# Supplementary Note: Binder Edits Against the Ribosomal Silencing Factor RsfS

The target is the ribosomal silencing factor RsfS from Bacteria.

Target sequence: MVLERPSAALVATAARACREKKAEDLVALDVRGLTSLAEVFLLCSGGSARQVKAIADEVAQRMKAAGFRLLGAEGVREAVWVLLDYGDLVVHIFERETRAFYDLERLWGEAPRLALEGETPTAA

Starting binder sequence: SYEQKKAKDIAVLTELVRKPGGPPLYFAKQIRKILDAQIKVETDPEKIKQVKELKEKLKEAVEEYKKHPEKMEEFKQKMLDILEKFAKI

Every structure, contact and binding outcome in this document was computed, and none was measured.

## 1. K8L with K33I

As far as binding the target goes, K8L with K33I is predicted to be detrimental, and the starting design stays the incumbent. Binder K8, on helix 1, hydrogen-bonds to the backbone of target L107, lies against W108 and forms a salt bridge with E110. L8 reaches only L34. On helix 2, K33 pairs with D85 and hydrogen-bonds to the backbone of L37; I33 keeps only the greasy contact with L37. The likely reason is that two lysines facing acidic residues are lost together, though the pair cannot say which matters more.

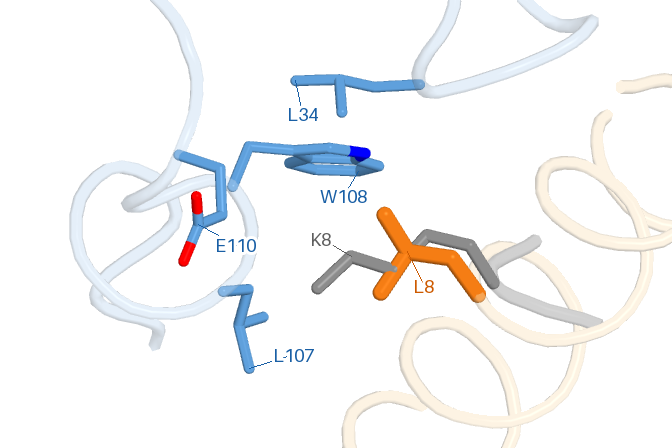
Close-up of K8L with target residues L34, L107, W108 and E110; the old side chain is gray, the new one orange and the target blue. Here and below, any dashes link polar atoms that lie close in one sampled model; the discussion ignores those that don't recur across predictions.

## 2. P23N

Against the target, the P23N form is predicted to perform on a par with the incumbent, which is kept. Binder P23 sits in the loop between the helices and rests on target W81. N23 makes only slight contact with E74, G75 and W81. Swapping a small greasy contact for a polar side chain at the rim appears to cost little here.

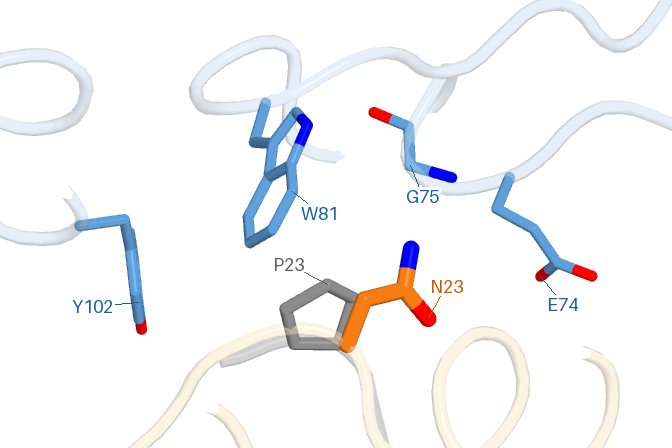
Close-up of P23N with target residues E74, G75, W81 and Y102.

## 3. V12W

If this binder is edited by V12W, it is predicted to bind the target far less strongly, so the incumbent stands. Binder V12 is on helix 1, against target L107 and W108. W12 keeps W108, trades L107 for L37, and the salt bridge between binder K29 and target E74 disappears. Tryptophan is greasy enough for this spot, so its much greater bulk is the more likely problem.

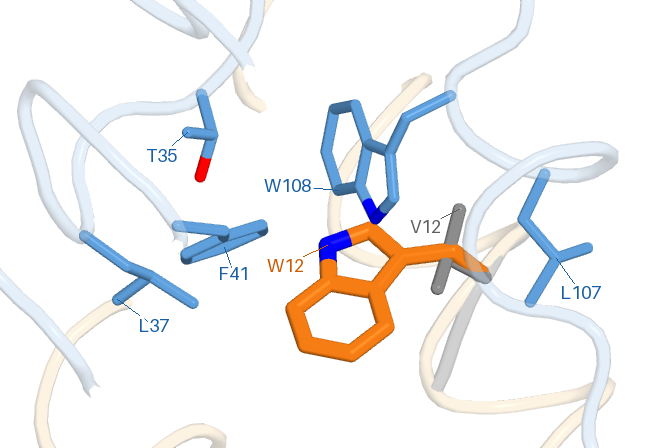
Close-up of V12W with target residues T35, L37, F41, L107 and W108.

## 4. I34Q

For binding to the target, I34Q is predicted to be strongly detrimental, and the incumbent does not change. Binder I34, on helix 2, nestles against target L37. Q34 gives up that contact for a hydrogen bond to S36. Elsewhere, binder K8 loses W108 and L16 loses Y102. A polar side chain is probably a poor substitute for a greasy one beside a leucine, and the new hydrogen bond does not make up for it.

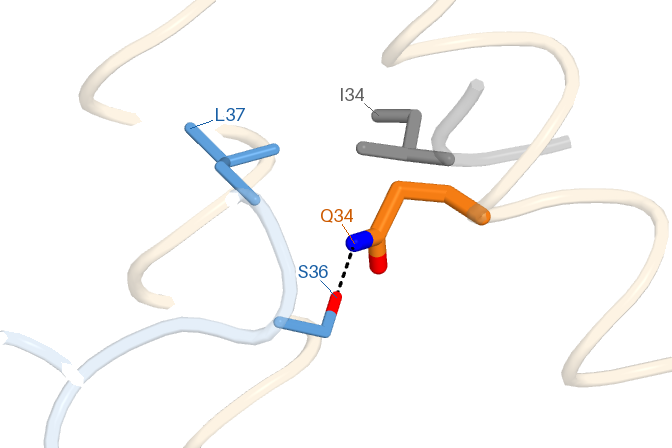
Close-up of I34Q with target residues S36 and L37.

## 5. K19L with A37Q

After K19L with A37Q, the predicted affinity for the target is lower, and the starting design remains the incumbent. Binder K19, at the start of the loop, hydrogen-bonds to the backbone of target F101 and lies along F101 and Y102. L19 turns to W81 and Y102 and cannot make that hydrogen bond. A37, on helix 2, only grazes S36, and Q37 finds no lasting partner. Losing the lysine's polar contact may explain the drop, but the two edits are not separated.

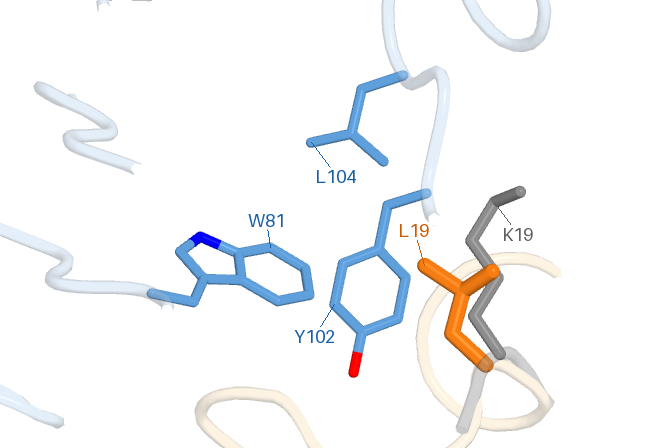
Close-up of K19L, with the old binder laid onto the new pose, and target residues W81, Y102 and L104.

## 6. K29H with Q30M

The K29H and Q30M variant is predicted to bind the target more avidly than the incumbent. Both edits are carried forward, and this design becomes the new incumbent. On helix 2, binder K29 forms a salt bridge with target E74; H29 instead hydrogen-bonds to D85 and lies against G72 and L83. Next to it, Q30 touches L37, while M30 covers both L37 and W81. Binder Y26 also gains a hydrogen bond to the backbone of W81. A greasy side chain probably suits L37 and W81 better than a polar one, but the gain belongs to the pair.

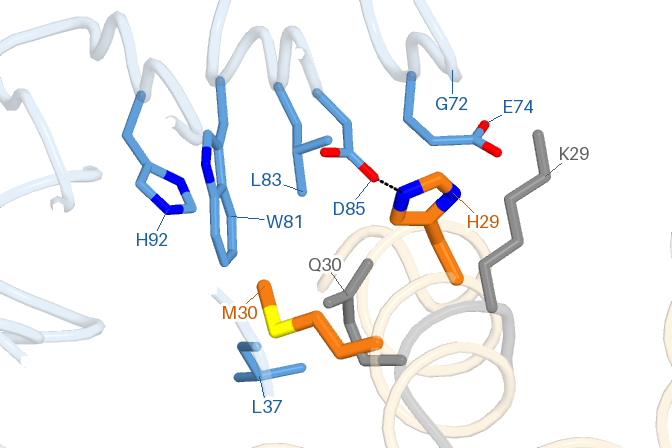
Close-up of K29H and Q30M with target residues L37, G72, E74, W81, L83, D85 and H92.

## 7. F27A

As far as binding the target goes, F27A is predicted to be neutral, and the incumbent is retained. Binder F27, on helix 2, lies against target W81 and Y102. A27 reaches neither. Binder L16 moves onto W81 but leaves L104 and L107, and P23 lets go of W81. So much lost contact would suggest a penalty, and the contacts do not explain why none is predicted.

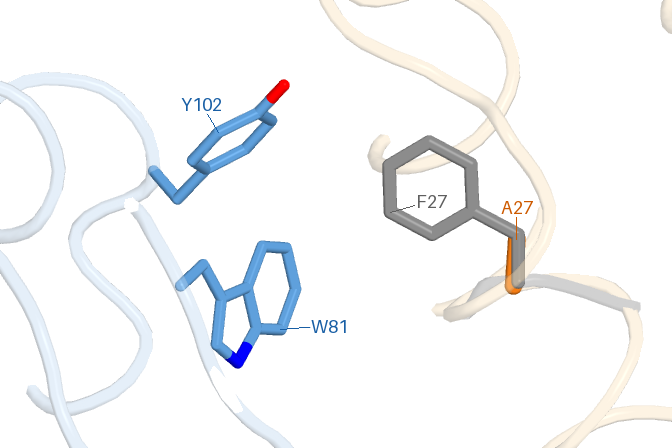
Close-up of F27A with target residues W81 and Y102.

## 8. V12I

Against the target, the V12I form is predicted to perform on a par with the incumbent, which stays in place. Like V12, I12 on binder helix 1 sits against target L107 and W108. The only recorded loss is the hydrogen bond from binder K8 to the backbone of L107. Isoleucine is just slightly larger and equally greasy, which probably lets it fit where tryptophan did not.

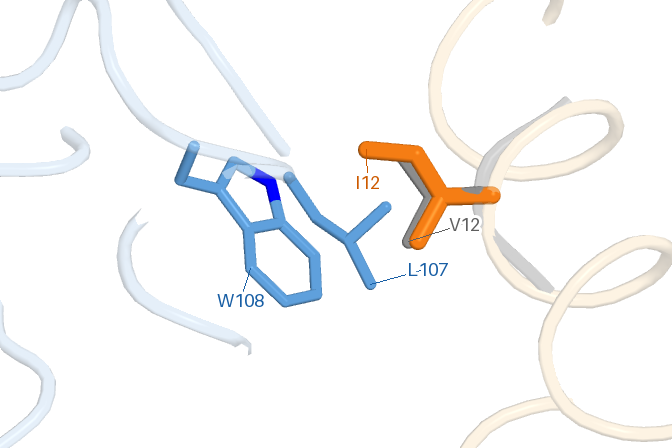
Close-up of V12I with target residues L107 and W108.

## 9. G22S

If this binder is edited by G22S, it is predicted to bind the target about as strongly, and the incumbent is unchanged. Binder G22, in the loop, just brushes target Y102, whereas S22 rests on it. In exchange, binder L16 and F27 lose Y102, and P20 loses F101. The small new contact and these losses may roughly cancel.

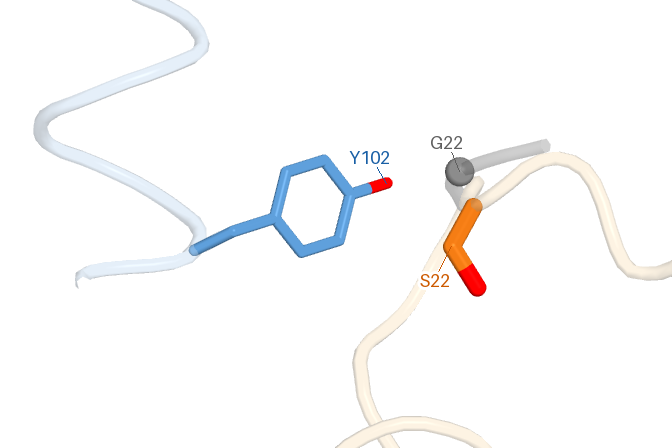
Close-up of G22S with target residue Y102.

## 10. K5H with E15Q

For binding to the target, K5H with E15Q is predicted to be detrimental, so neither edit is kept. Both binder residues are on helix 1. H5 touches the same target residues as K5: G33, L34 and T35. E15 forms a salt bridge with R106, and the uncharged Q15 has only a light touch on R106 and L107. The lost charge pair is a plausible cause, though K5H has not been tested alone.

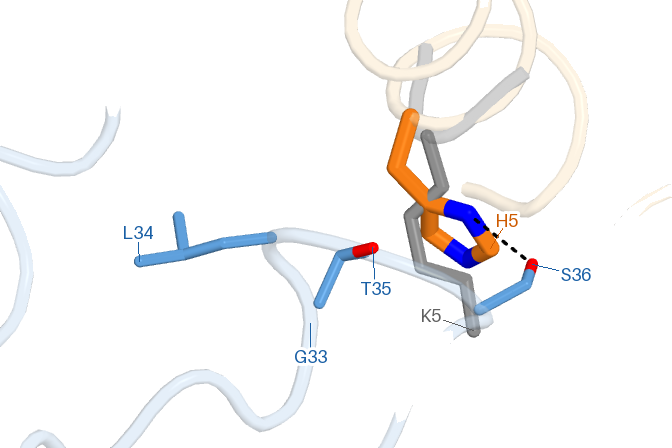
Close-up of K5H with target residues G33, L34, T35 and S36.

## 11. K5V with K33W

After K5V with K33W, the predicted affinity for the target is far lower, and the incumbent holds. On binder helix 1, V5 keeps K5's contacts with target G33, L34 and T35 and adds S36. On helix 2, K33 has a salt bridge with D85 and hydrogen bonds to the backbones of L37 and G87. W33 still touches L37 and D85 but has none of these polar links. Binder H29 also loses its hydrogen bond to D85. The missing positive charge beside D85 probably contributes, but the edits came together.

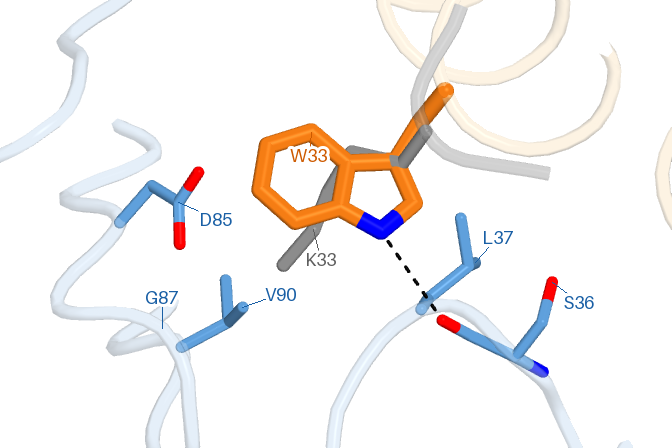
Close-up of K33W with target residues S36, L37, D85, G87 and V90.

## 12. L25G

The L25G variant is predicted to bind the target about as well as the incumbent, which is retained. Binder L25, near the start of helix 2, makes only a faint contact with target E74, and G25 does the same. With so little interface at stake, a neutral result is unsurprising.

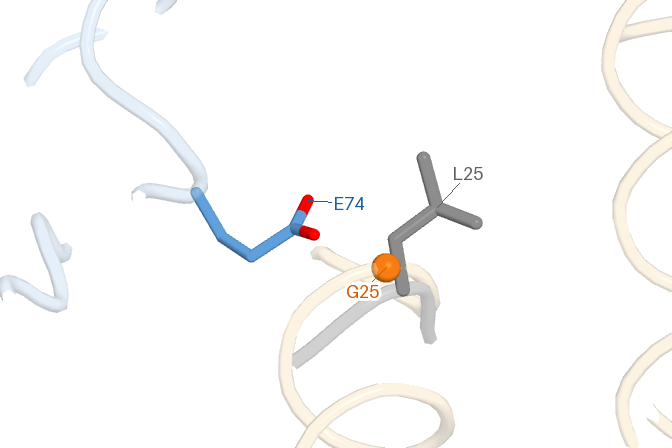
Close-up of L25G with target residue E74.

## 13. V12I with L16M

As far as binding the target goes, V12I with L16M is predicted to be detrimental, and the incumbent stays. Both binder residues are on helix 1. I12 keeps target L107 and W108, as V12 does. L16 sits against Y102, L104 and L107; M16 keeps the two leucines but swaps Y102 for W81, and binder P20 loses F101. V12I alone was predicted neutral on this same incumbent, so suspicion falls on L16M or on the combination. Methionine is greasy too, so shape may matter here as well as polarity.

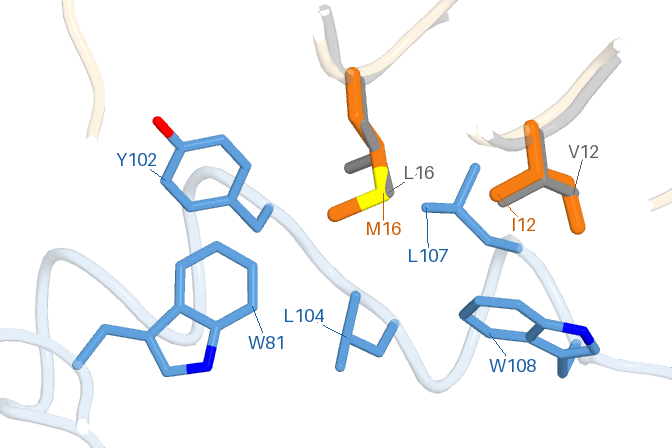
Close-up of L16M and V12I with target residues W81, Y102, L104, L107 and W108.

## 14. L16R

Against the target, the L16R form is predicted to perform far worse than the incumbent, which is kept. Binder L16 fills a greasy patch of target Y102, L104 and L107. R16 keeps L107 and hydrogen-bonds to the backbone of Y102, but it brings a positive charge close to R106. The salt bridge between binder E15 and R106 is lost as well. Placing a charge in a greasy site, near a like charge, is the probable cause.

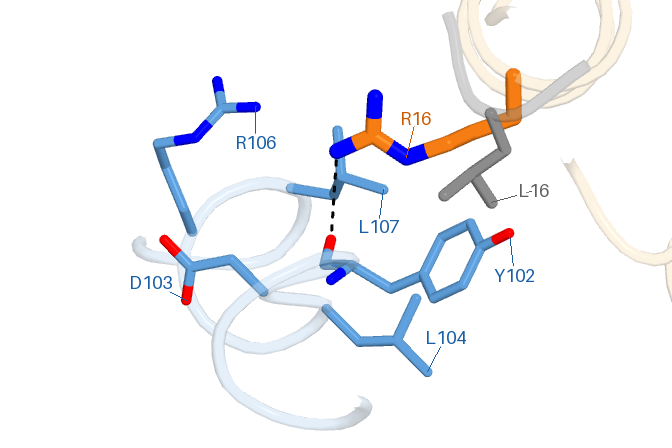
Close-up of L16R with target residues Y102, D103, L104, R106 and L107.

## 15. M30Y with A37E

If this binder is edited by M30Y with A37E, it is predicted to bind the target far less strongly, and the incumbent remains. On binder helix 2, M30 covers target L37 and W81, while Y30 keeps only L37. Further along, A37 skims S36 and E37 rests on it. Binder K33 also loses its hydrogen bond to the backbone of G87. The bulkier, more rigid tyrosine may fit poorly beside W81, but A37E could share the blame.

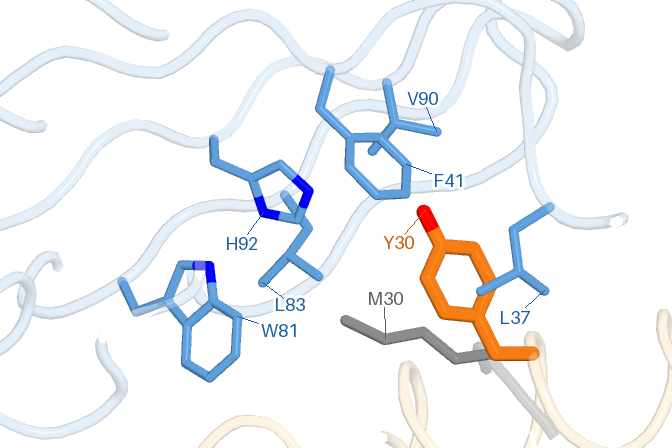
Close-up of M30Y with target residues L37, F41, W81, L83, V90 and H92.

## 16. K33L

For binding to the target, K33L is predicted to be detrimental, and the incumbent does not change. This edit tests binder position 33, on helix 2, by itself. K33 pairs with target D85, hydrogen-bonds to the backbones of L37 and G87, and lies along L37. L33 keeps only L37. A greasy side chain cannot answer the charge on D85, which is the likely reason for the loss.

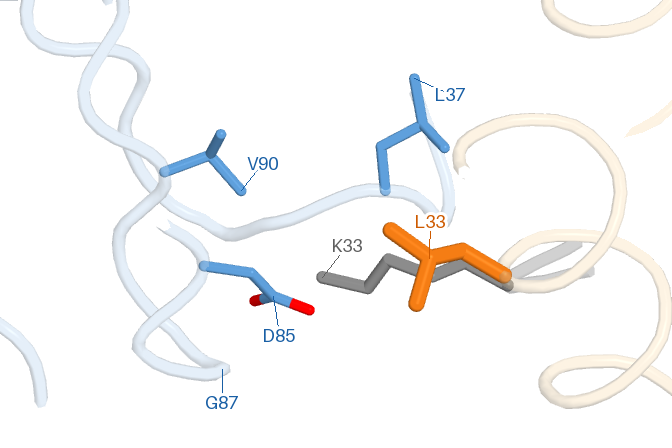
Close-up of K33L with target residues L37, D85, G87 and V90.

## 17. H29F with A37G

After H29F with A37G, the predicted affinity for the target is lower, and the incumbent stands. On binder helix 2, H29 hydrogen-bonds to target D85 and touches G72 and L83. F29 keeps all three neighbors and adds E74, but it cannot form the hydrogen bond. G37 loses A37's light touch on S36. Phenylalanine is aromatic like histidine but not polar, so the lost hydrogen bond is a reasonable suspect, with A37G not ruled out.

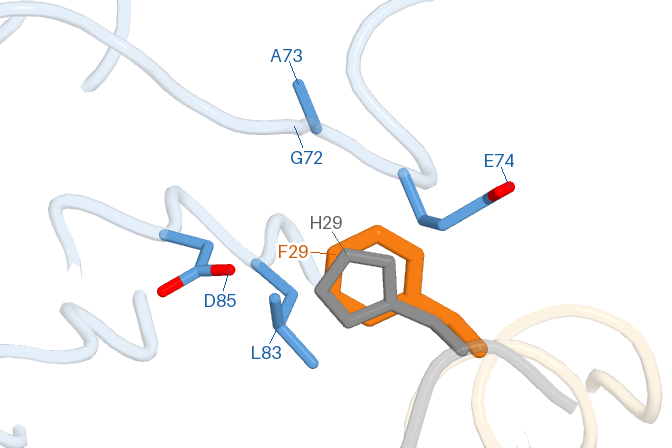
Close-up of H29F with target residues G72, A73, E74, L83 and D85.

## 18. P23N

The P23N variant is predicted to bind the target more avidly than the incumbent. The edit is carried forward, joining H29 and M30 in a new incumbent. In the binder's loop, P23 lies against target W81 and Y102, while N23 only skims G75 and E78. Binder L16 also loses Y102. The same edit was predicted neutral on the starting design, so its value seems to depend on its surroundings. The contacts, which mostly shrink, do not explain the gain.

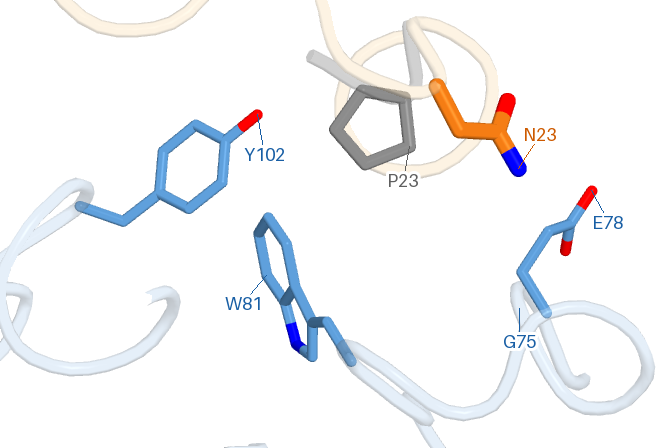
Close-up of P23N with target residues G75, E78, W81 and Y102.

## 19. Y26W with K33M

As far as binding the target goes, Y26W with K33M is predicted to be neutral, and the incumbent is kept. On binder helix 2, W26 still hydrogen-bonds to the backbone of target W81 and touches E74; it gives up G75 and L83 for V80 and Y102. M33 keeps L37 and D85 but loses K33's salt bridge and hydrogen bonds. The large aromatic at 26 may offset that loss, though the pair cannot show it.

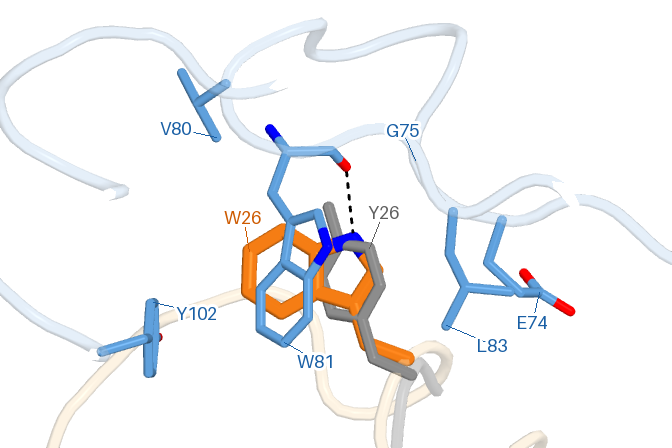
Close-up of Y26W with target residues E74, G75, V80, W81, L83 and Y102.

## The Best Design

The best design overall is the starting binder carrying K29H, Q30M and P23N. It is predicted to bind far better than the start.

Final binder sequence: SYEQKKAKDIAVLTELVRKPGGNPLYFAHMIRKILDAQIKVETDPEKIKQVKELKEKLKEAVEEYKKHPEKMEEFKQKMLDILEKFAKI

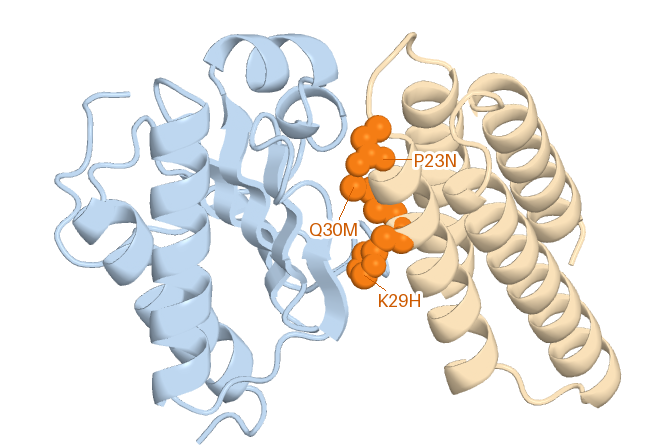
The whole final complex, with the target pale blue, the binder pale orange, and the side chains that differ from the start shown as orange spheres.

## What This Target Wants From a Binder

The predictions favor a binder that matches greasy side chains to the target's greasy patches and charged or polar ones to its charged rim.

On helix 1, position 12 favors a modest greasy side chain against L107 and W108: valine and isoleucine are equivalent, and tryptophan is much worse. Position 16 favors leucine near L104 and L107. Arginine is much worse there, and methionine is doubtful, having been tried only alongside V12I. E15 appears useful opposite R106, and K8 opposite E110, but each was changed only together with another residue. D9 keeps its hydrogen bonds to T35 and S36 in the final design, and no edit tested it.

On helix 2, position 34 favors a greasy side chain against L37, not a polar one. Position 30 seems to favor methionine across L37 and W81, and position 29 histidine beside D85, though neither was isolated. Position 33 favors lysine opposite D85; leucine alone is worse, although methionine was tolerated alongside Y26W.

The loop and its edges are more forgiving. G22S and L25G change little, and so does F27A despite its lost contacts. Asparagine at 23 helps only in the later background. K19 may be worth keeping for its hydrogen bond to the backbone of F101, but its one replacement came with A37Q.

What the predictions advise against is oversized side chains at position 12, polar or charged ones in the greasy sites at 16 and 34, and the casual loss of charges that face D85, R106 or E110.